# Residue replacements in a minibinder against a lasso peptide biosynthesis B2 protein

The target was the lasso peptide biosynthesis B2 protein from Actinomycetes.

Target sequence: MTFEMSVRRGSRDPSLRRRVVTRVAITIAHLLRPLPPALLTRVLGVLRRGARTATYAEAEAARNRVLSASLGMNALKACLQRSLAVTILCRMSGAWPTWCAGVRKTPPFTAHAWIEAEGRSVGEPGVSEVYVCMLRVAPLVRQPPLLM

Starting binder sequence: QELSDEKAKKFIYFLFRKLEEDPDFDIEEAAIEFAKKNLSPEEYEALKDMLPGYAKFLKKVKKGGFFGVAQ

The two are predicted to dock like this:
Amino acid sequence: MTFEMSVRRGSRDPSLRRRVVTRVAITIAHLLRPLPPALLTRVLGVLRRGARTATYAEAEAARNRVLSASLGMNALKACLQRSLAVTILCRMSGAWPTWCAGVRKTPPFTAHAWIEAEGRSVGEPGVSEVYVCMLRVAPLVRQPPLLM
Amino acid sequence: QELSDEKAKKFIYFLFRKLEEDPDFDIEEAAIEFAKKNLSPEEYEALKDMLPGYAKFLKKVKKGGFFGVAQ
Repeated sequence: MTFEMSVRRGSRDPSLRRRVVTRVAITIAHLLRPLPPALLTRVLGVLRRGARTATYAEAEAARNRVLSASLGMNALKACLQRSLAVTILCRMSGAWPTWCAGVRKTPPFTAHAWIEAEGRSVGEPGVSEVYVCMLRVAPLVRQPPLLM
Repeated sequence: QELSDEKAKKFIYFLFRKLEEDPDFDIEEAAIEFAKKNLSPEEYEALKDMLPGYAKFLKKVKKGGFFGVAQ
């Protein structure tokens, strides 16, 4: 026996828009994956322009949306696409987290990509103690001029 | 006897530069070259123990790029 769910139909569904935007971010991240690291960081450096600094809550919410939209995004080997998708999703809302990539400090040496906000890793506790950060694209922060 | 994060980062960038110049470079010679300018004898001994791991990593990077073998 099935209840009819007609009450919630016939109006705009904000979660549909959010899901579509998340899928767009995942697709863009997929297309960026094959770029060599130098080019990828340059592209991200351009994309961050005009964005405000993401809060931890914003970055965490974006990460949760990416993980909910794609079954494979929680896998270790998905780290690059996941981190890029979260970054792009934040950017589509006008914010930029810190995008990071690095190499494990001890053997077996592997590459990893992750997100930071407010000086903390998002959704991957302890990552900065396991990996040395090689690539970092942080929000543009207004800094005082050096008076030297 | 671990390398600091900054020295480890510097060494990894040094290895990528060597790989770009000559895909068949000798990692043991490169480590000696790096150590003469950047490391104490104790730090060099710690680095030596990790060279087989770095060599395996670089082989994977040569084949699949920096992110092609991410975990």

All structures and effects on binding described here were computed, and none was measured in a laboratory.

## Candidate 1: Q1P, A8T and F16L

Together, Q1P, A8T and F16L were predicted to improve binding. In the binder's first helix, Thr8 grazed the target's Val132, while Leu16 brushed the target's Met134 much as phenylalanine had. Position 1 made no lasting contact in either form. These small changes did not clearly explain the gain, although the binder's Phe66, in the C-terminal loop, also reached Met134. All three replacements were carried forward.

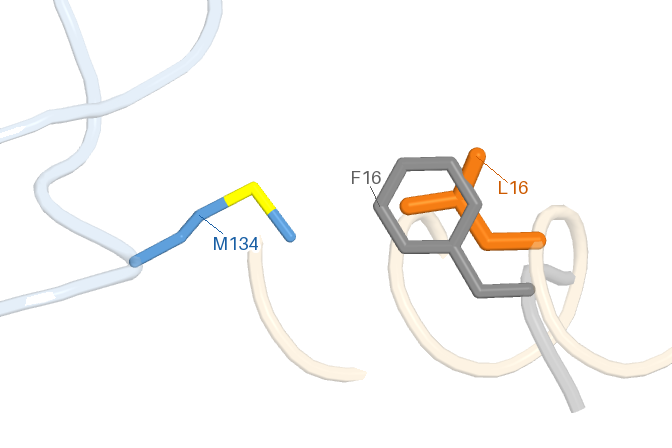
F16L beside the target's Met134, with the old side chain in gray, the new one in orange and the target in blue. Here and below, any dashes link polar atoms that lie close in one sampled model; the text follows the consensus of the predictions, so the two can differ.

## Candidate 2: K9R, Y13F, V69A and A70M

The modelled interaction became stronger with K9R, Y13F, V69A and A70M. In the binder's C-terminal loop, Ala70 had lacked a steady partner, whereas Met70 settled against the target's Cys79, Leu80, Ala111, His112 and Ala113. Ala69 exchanged valine's packing on the target's Arg33 and Pro34 for a backbone-to-backbone hydrogen bond with Ala111. In the first helix, Arg9 and Phe13 still rested on the target's Met134, though the tyrosine's hydrogen bond to its backbone was gone.

A flexible, nonpolar methionine filling a largely nonpolar site was a plausible source of the gain, but no replacement was tested alone. This candidate became the best design so far.

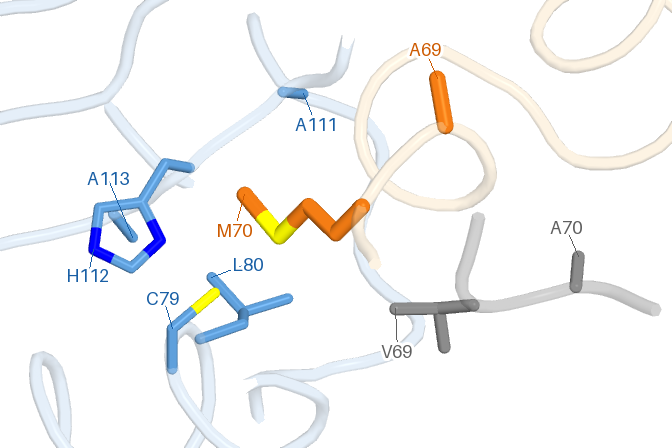
A70M and V69A near the target's Cys79, Leu80, Ala111, His112 and Ala113, with the old binder laid onto the new pose.

## Candidate 3: I12Y, K60E, F66M and F67R

Predicted binding was much weaker with I12Y, K60E, F66M and F67R, and the binder could not be placed reliably. Its Phe66 had covered the target's Pro37 and strand residues including Val103 and Met134, while Phe67 had met Pro37, Leu40, Leu80, Trp99 and Leu135. Arginine probably suited that oily surface poorly, although the larger side chain at position 12 could also have interfered. The replacements were discarded.

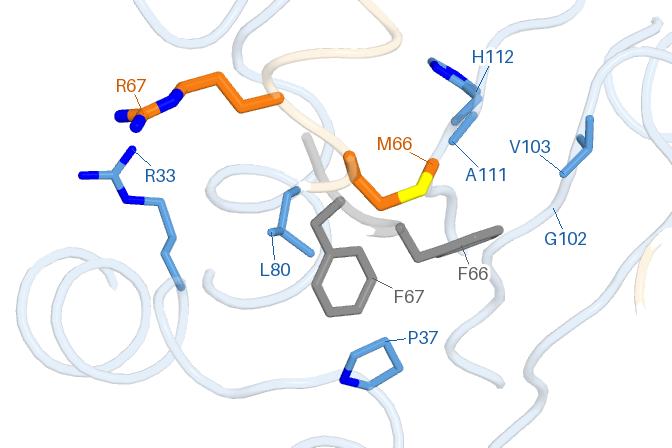
F66M and F67R near the target's Pro37, Leu80 and Val103, with the variant laid onto the earlier design's pose.

## Candidate 4: E2A, F66K and A69G

The combination of E2A, F66K and A69G scored below the best design so far. The binder's Lys66 left the strand surface that phenylalanine had covered and hydrogen-bonded to the backbone of the target's Arg33, Pro34 and Leu35. Gly69 lost the bond to the target's Ala111, and position 2 stayed out of contact. The binder's Phe67 shifted onto Val103 and Ala111, but the rearranged loop apparently did not make up for the missing ring.

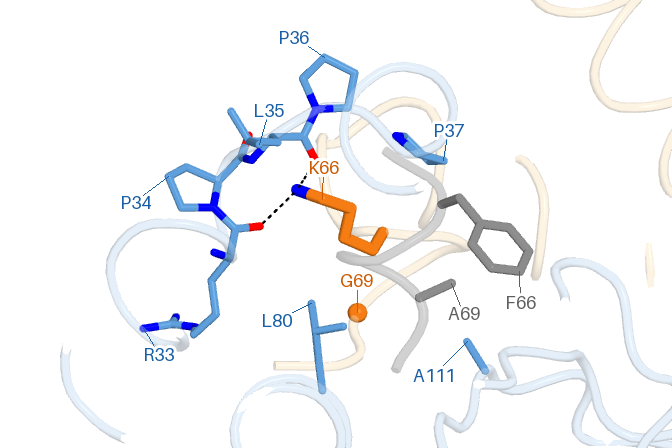
F66K and A69G with the target's Arg33 to Pro37, Leu80 and Ala111.

## Candidate 5: R9K, F13L and F66Y

R9K, F13L and F66Y were computed to be strongly unfavorable as a set. The binder's Lys9 and Leu13 both remained on the target's Met134, and Tyr66 kept most of phenylalanine's partners while hydrogen-bonding to the backbone of the target's Gly102. So similar an interface did not account for so large a drop. Burying a hydroxyl at position 66 or losing the ring at position 13 may have contributed.

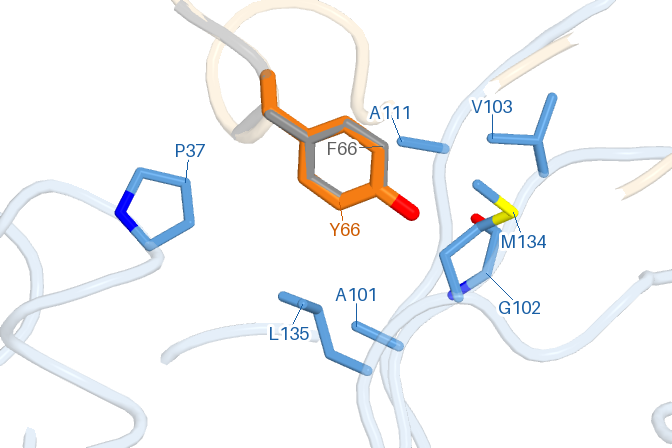
F66Y among the target's Pro37, Gly102, Val103, Ala111 and Met134.

## Candidate 6: K60M, F66Y and M70L

With K60M, F66Y and M70L, the modelled interaction weakened. The binder's Tyr66 again bonded to the backbone of the target's Gly102, but no longer packed on Met134. Leu70, branched and shorter than methionine, fell away from the target's Leu80 and Ala113. In the third helix, Met60 lost lysine's marginal contact with the target's Thr110. Both candidates carrying Tyr66 had thus fallen short, suggesting that its hydrogen bond offered little advantage.

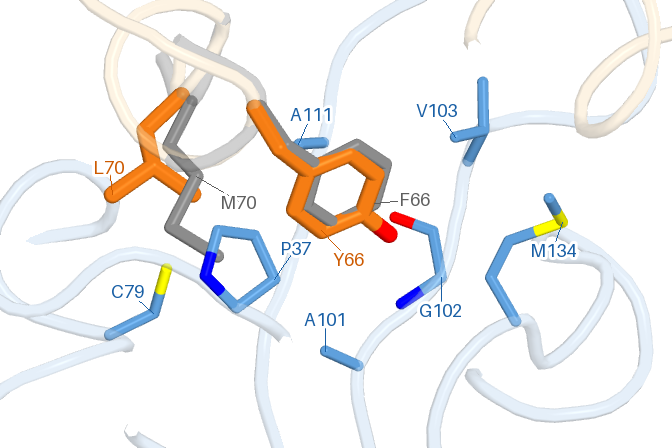
F66Y and M70L near the target's Pro37, Cys79, Gly102 and Ala111.

## Candidate 7: L16K, Y54K and A69I

Introducing L16K, Y54K and A69I was predicted to impair binding severely, and no dependable bound arrangement emerged. Tyr54, in the binder's third helix, had lain against the target's Phe109, and lysine could not reproduce that meeting of aromatic rings. The other replacements put a charge near the target's Met134 and added bulk where the binder's backbone had bonded to Ala111. Any of the three could have been responsible.

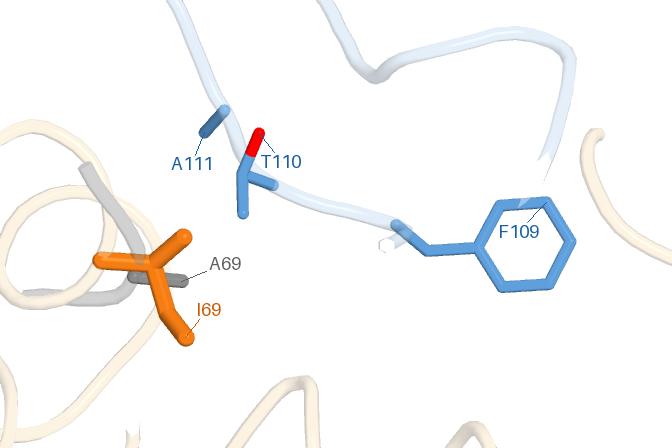
A69I beside the target's Phe109, Thr110 and Ala111.

## Candidate 8: E2D, F57N and M70Y

The candidate carrying E2D, F57N and M70Y scored far below the best design so far. The binder adopted a different position, in which Tyr70 had no steady partner and Asp2 remained free. Phe57, in its third helix, had spanned the target's Val103, Phe109 and Thr110, whereas Asn57 met only Pro107. A small polar amide probably could not hold that patch, and a rigid ring may have fitted the methionine site badly.

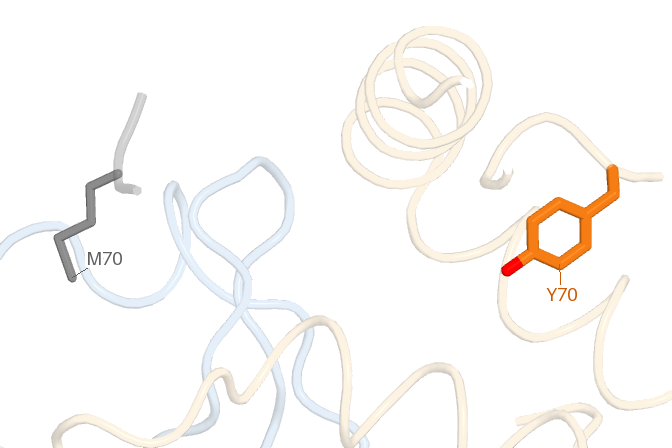
M70Y, with the old binder laid onto the new pose and no target residue close enough to be drawn.

## Candidate 9: E2D, R9E and F57H

E2D, R9E and F57H made predicted binding far weaker and left the binder's placement uncertain. Histidine kept a ring at position 57, but a smaller and more polar one, presumably a poorer match for the target's Val103 and Phe109. The binder's charge was also reversed at position 9, beside the target's Met134, so the two effects could not be separated.

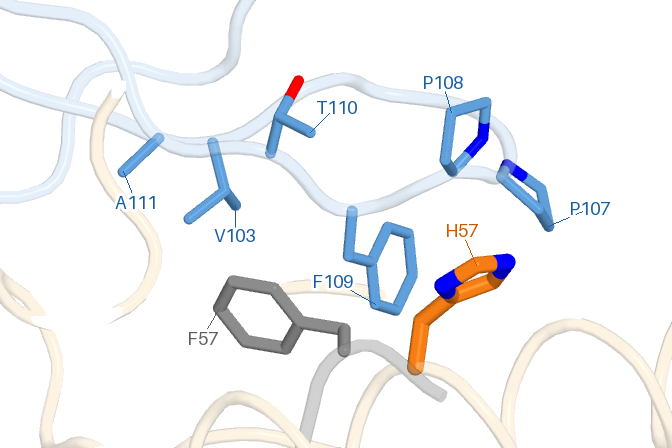
F57H near the target's Val103 and Pro107 to Ala111.

## Candidate 10: E2D, I12L, F13W and M70V

Predicted binding was essentially unchanged by E2D, I12L, F13W and M70V. The binder's Leu12 preserved isoleucine's packing on the target's Val103 and Met134. Trp13 extended from Met134 to the target's Leu135 and hydrogen-bonded to the backbone of Leu147. Val70 kept the target's Cys79 and Ala111 and gained Lys77, but let go of Leu80, His112 and Ala113. Either these nonpolar exchanges were each tolerated, or gains offset losses. They were not carried forward.

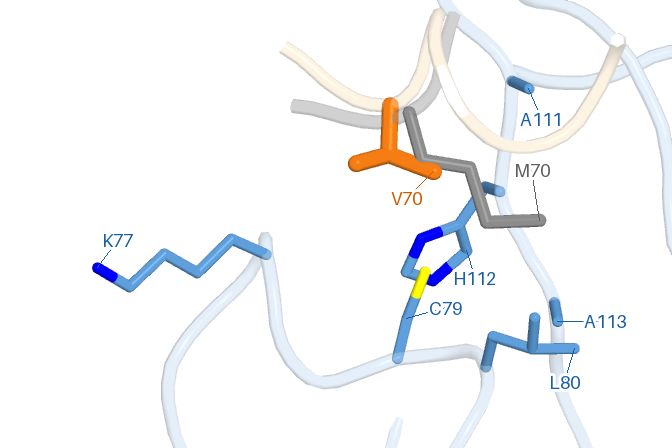
M70V with the target's Lys77, Cys79, Leu80 and Ala111 to Ala113.

## Candidate 11: D5W, M50L, G53Q and Q71Y

Taken together, D5W, M50L, G53Q and Q71Y were computed to be unfavorable. Trp5, in the binder's first helix, spread over the target's Glu129 to Val132 but sacrificed aspartate's salt bridge with Lys105, to which the binder's Glu2 now paired. In the third helix, Leu50 moved from the target's Phe109 to Pro107, and Gln53 touched both. The terminal Tyr71 only skimmed the target's Lys77 and Thr110. Wider coverage brought no net benefit, and the contacts did not single out a cause.

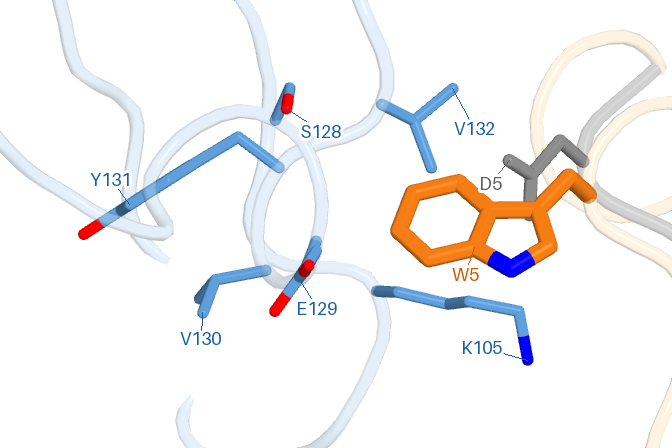
D5W beside the target's Lys105 and Ser128 to Val132.

## Candidate 12: D5E, I12K, M50Y and F66H

A large loss of predicted binding followed D5E, I12K, M50Y and F66H, with no trustworthy model of the complex. The binder's Ile12 and Phe66 had both rested on the target's Val103 and Met134. Bringing a charged lysine and a polar histidine to that nonpolar surface was probably more damaging than lengthening the acid at position 5 or adding a ring at position 50.

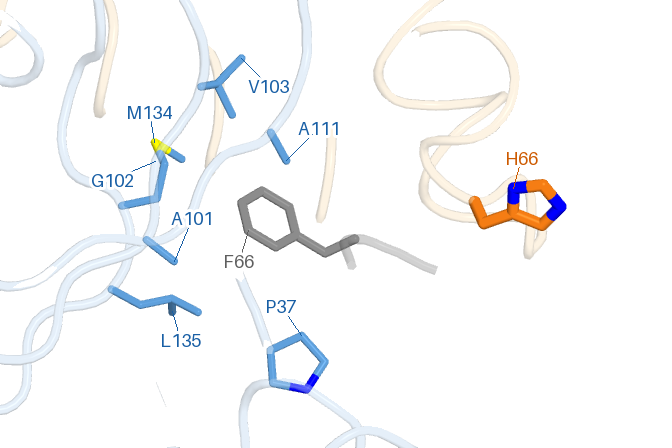
F66H near the target's Pro37, Val103, Ala111 and Met134, with the variant laid onto the earlier design's pose.

## Candidate 13: D5K, L16F, F67L and M70N

The modelled interaction became much weaker with D5K, L16F, F67L and M70N. The binder's Leu67 retained the target's Pro37 and Leu80 but no longer reached Leu40, Trp99 or Leu135. Asn70 hydrogen-bonded to the backbone of the target's Lys77 and covered less of the methionine site. Lys5 traded the salt bridge with the target's Lys105 for a bond to the backbone of Ser128, while Phe16 stayed peripheral. The new polar contacts seemed poor compensation for the lost packing and charge pairing.

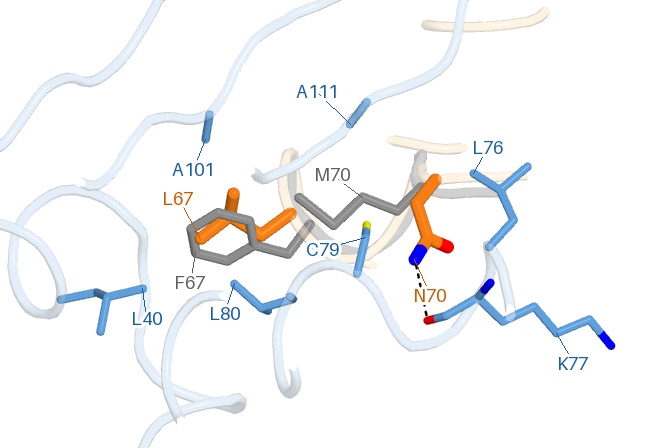
F67L and M70N near the target's Leu40, Lys77, Cys79, Leu80 and Ala111.

## Candidate 14: L16Y, Y54F, F66L and M70L

L16Y, Y54F, F66L and M70L were jointly predicted to impair binding greatly. The binder's Tyr16 leaned on the target's Met134, and Phe54 still met Phe109. In the loop, however, Leu66 lost the target's Gly102, Val103 and Met134, and Leu70 held only Leu80 and Ala111. Since both leucines were nonpolar, the result suggested that shape and reach mattered here as well as hydrophobicity.

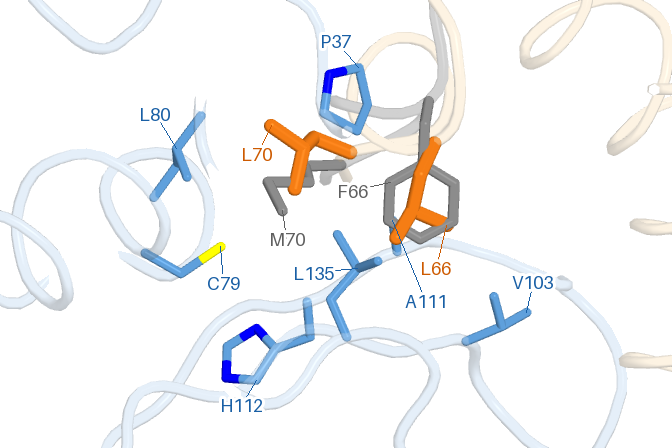
F66L and M70L among the target's Pro37, Leu80, Val103, Ala111 and Leu135.

## Candidate 15: M50Y, Y54H and F57K

Combining M50Y, Y54H and F57K was computed to be highly unfavorable. The binder sat differently on the target, and none of the new side chains found a lasting partner. The original residues had formed one face of the third helix, all touching the target's Phe109. Making that face polar and charged probably removed an anchor that oriented the binder.

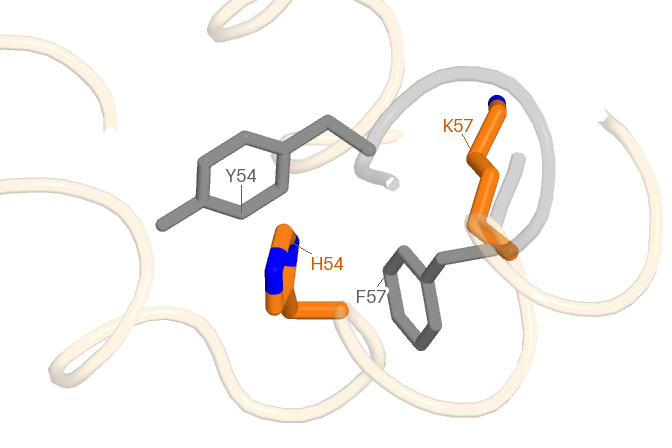
F57K and Y54H, with the old binder laid onto the new pose and no target residue near enough to be drawn.

## Candidate 16: R9Y, F57L, F67I and A69I

R9Y, F57L, F67I and A69I left the design scoring far below the best design so far. The binder's Ile67 touched only the target's Arg33 and Leu80, having left Pro37, Leu40, Trp99 and Leu135. Leu57 lost the target's Thr110, and Ile69 packed on Ala111 without the backbone hydrogen bond. Tyr9 added the target's Val132, but the aliphatic side chains appeared to be inadequate substitutes for the phenylalanines.

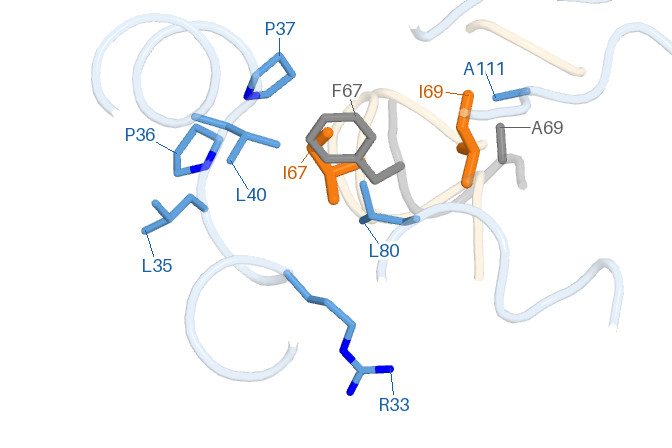
F67I and A69I near the target's Arg33, Pro37, Leu40, Leu80 and Ala111.

## What the predictions favored against this target

The best design overall was candidate 2, which carried Q1P, A8T, K9R, Y13F, F16L, V69A and A70M. It scored far above the starting design, and its interface was predicted with confidence.

Final binder sequence: PELSDEKTRKFIFFLLRKLEEDPDFDIEEAAIEFAKKNLSPEEYEALKDMLPGYAKFLKKVKKGGFFGAMQ

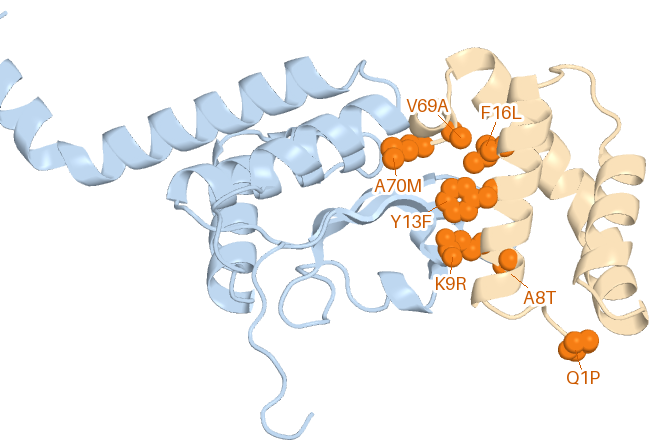
The final complex, with the target in pale blue, the binder in pale orange and the side chains that differ from the start as orange spheres.

Because replacements always came in groups, the preferences at individual positions remained inferences. In the binder's C-terminal loop, the predictions favored phenylalanine at positions 66 and 67, covering the target's nonpolar surface around Pro37, Leu40, Leu80, Trp99 and Val103. They also favored alanine at position 69, with its backbone bonded to the target's Ala111, and methionine at position 70, against Cys79 and Leu80. Valine at position 70 was tolerated alongside other replacements.

In the binder's third helix, the preferred arrangement was Met50, Tyr54 and Phe57 around the target's Phe109. In the first helix, it was isoleucine or leucine at position 12 and an aromatic ring at position 13, both on the target's Met134, with Asp5 paired to the target's Lys105.

The predictions argued against charged or polar side chains at binder positions 12, 57, 66 and 67, and against exchanging the phenylalanines at 57, 66 and 67 for aliphatic residues. Overall, they favored well-fitted nonpolar packing over extra hydrogen bonds gained at its expense.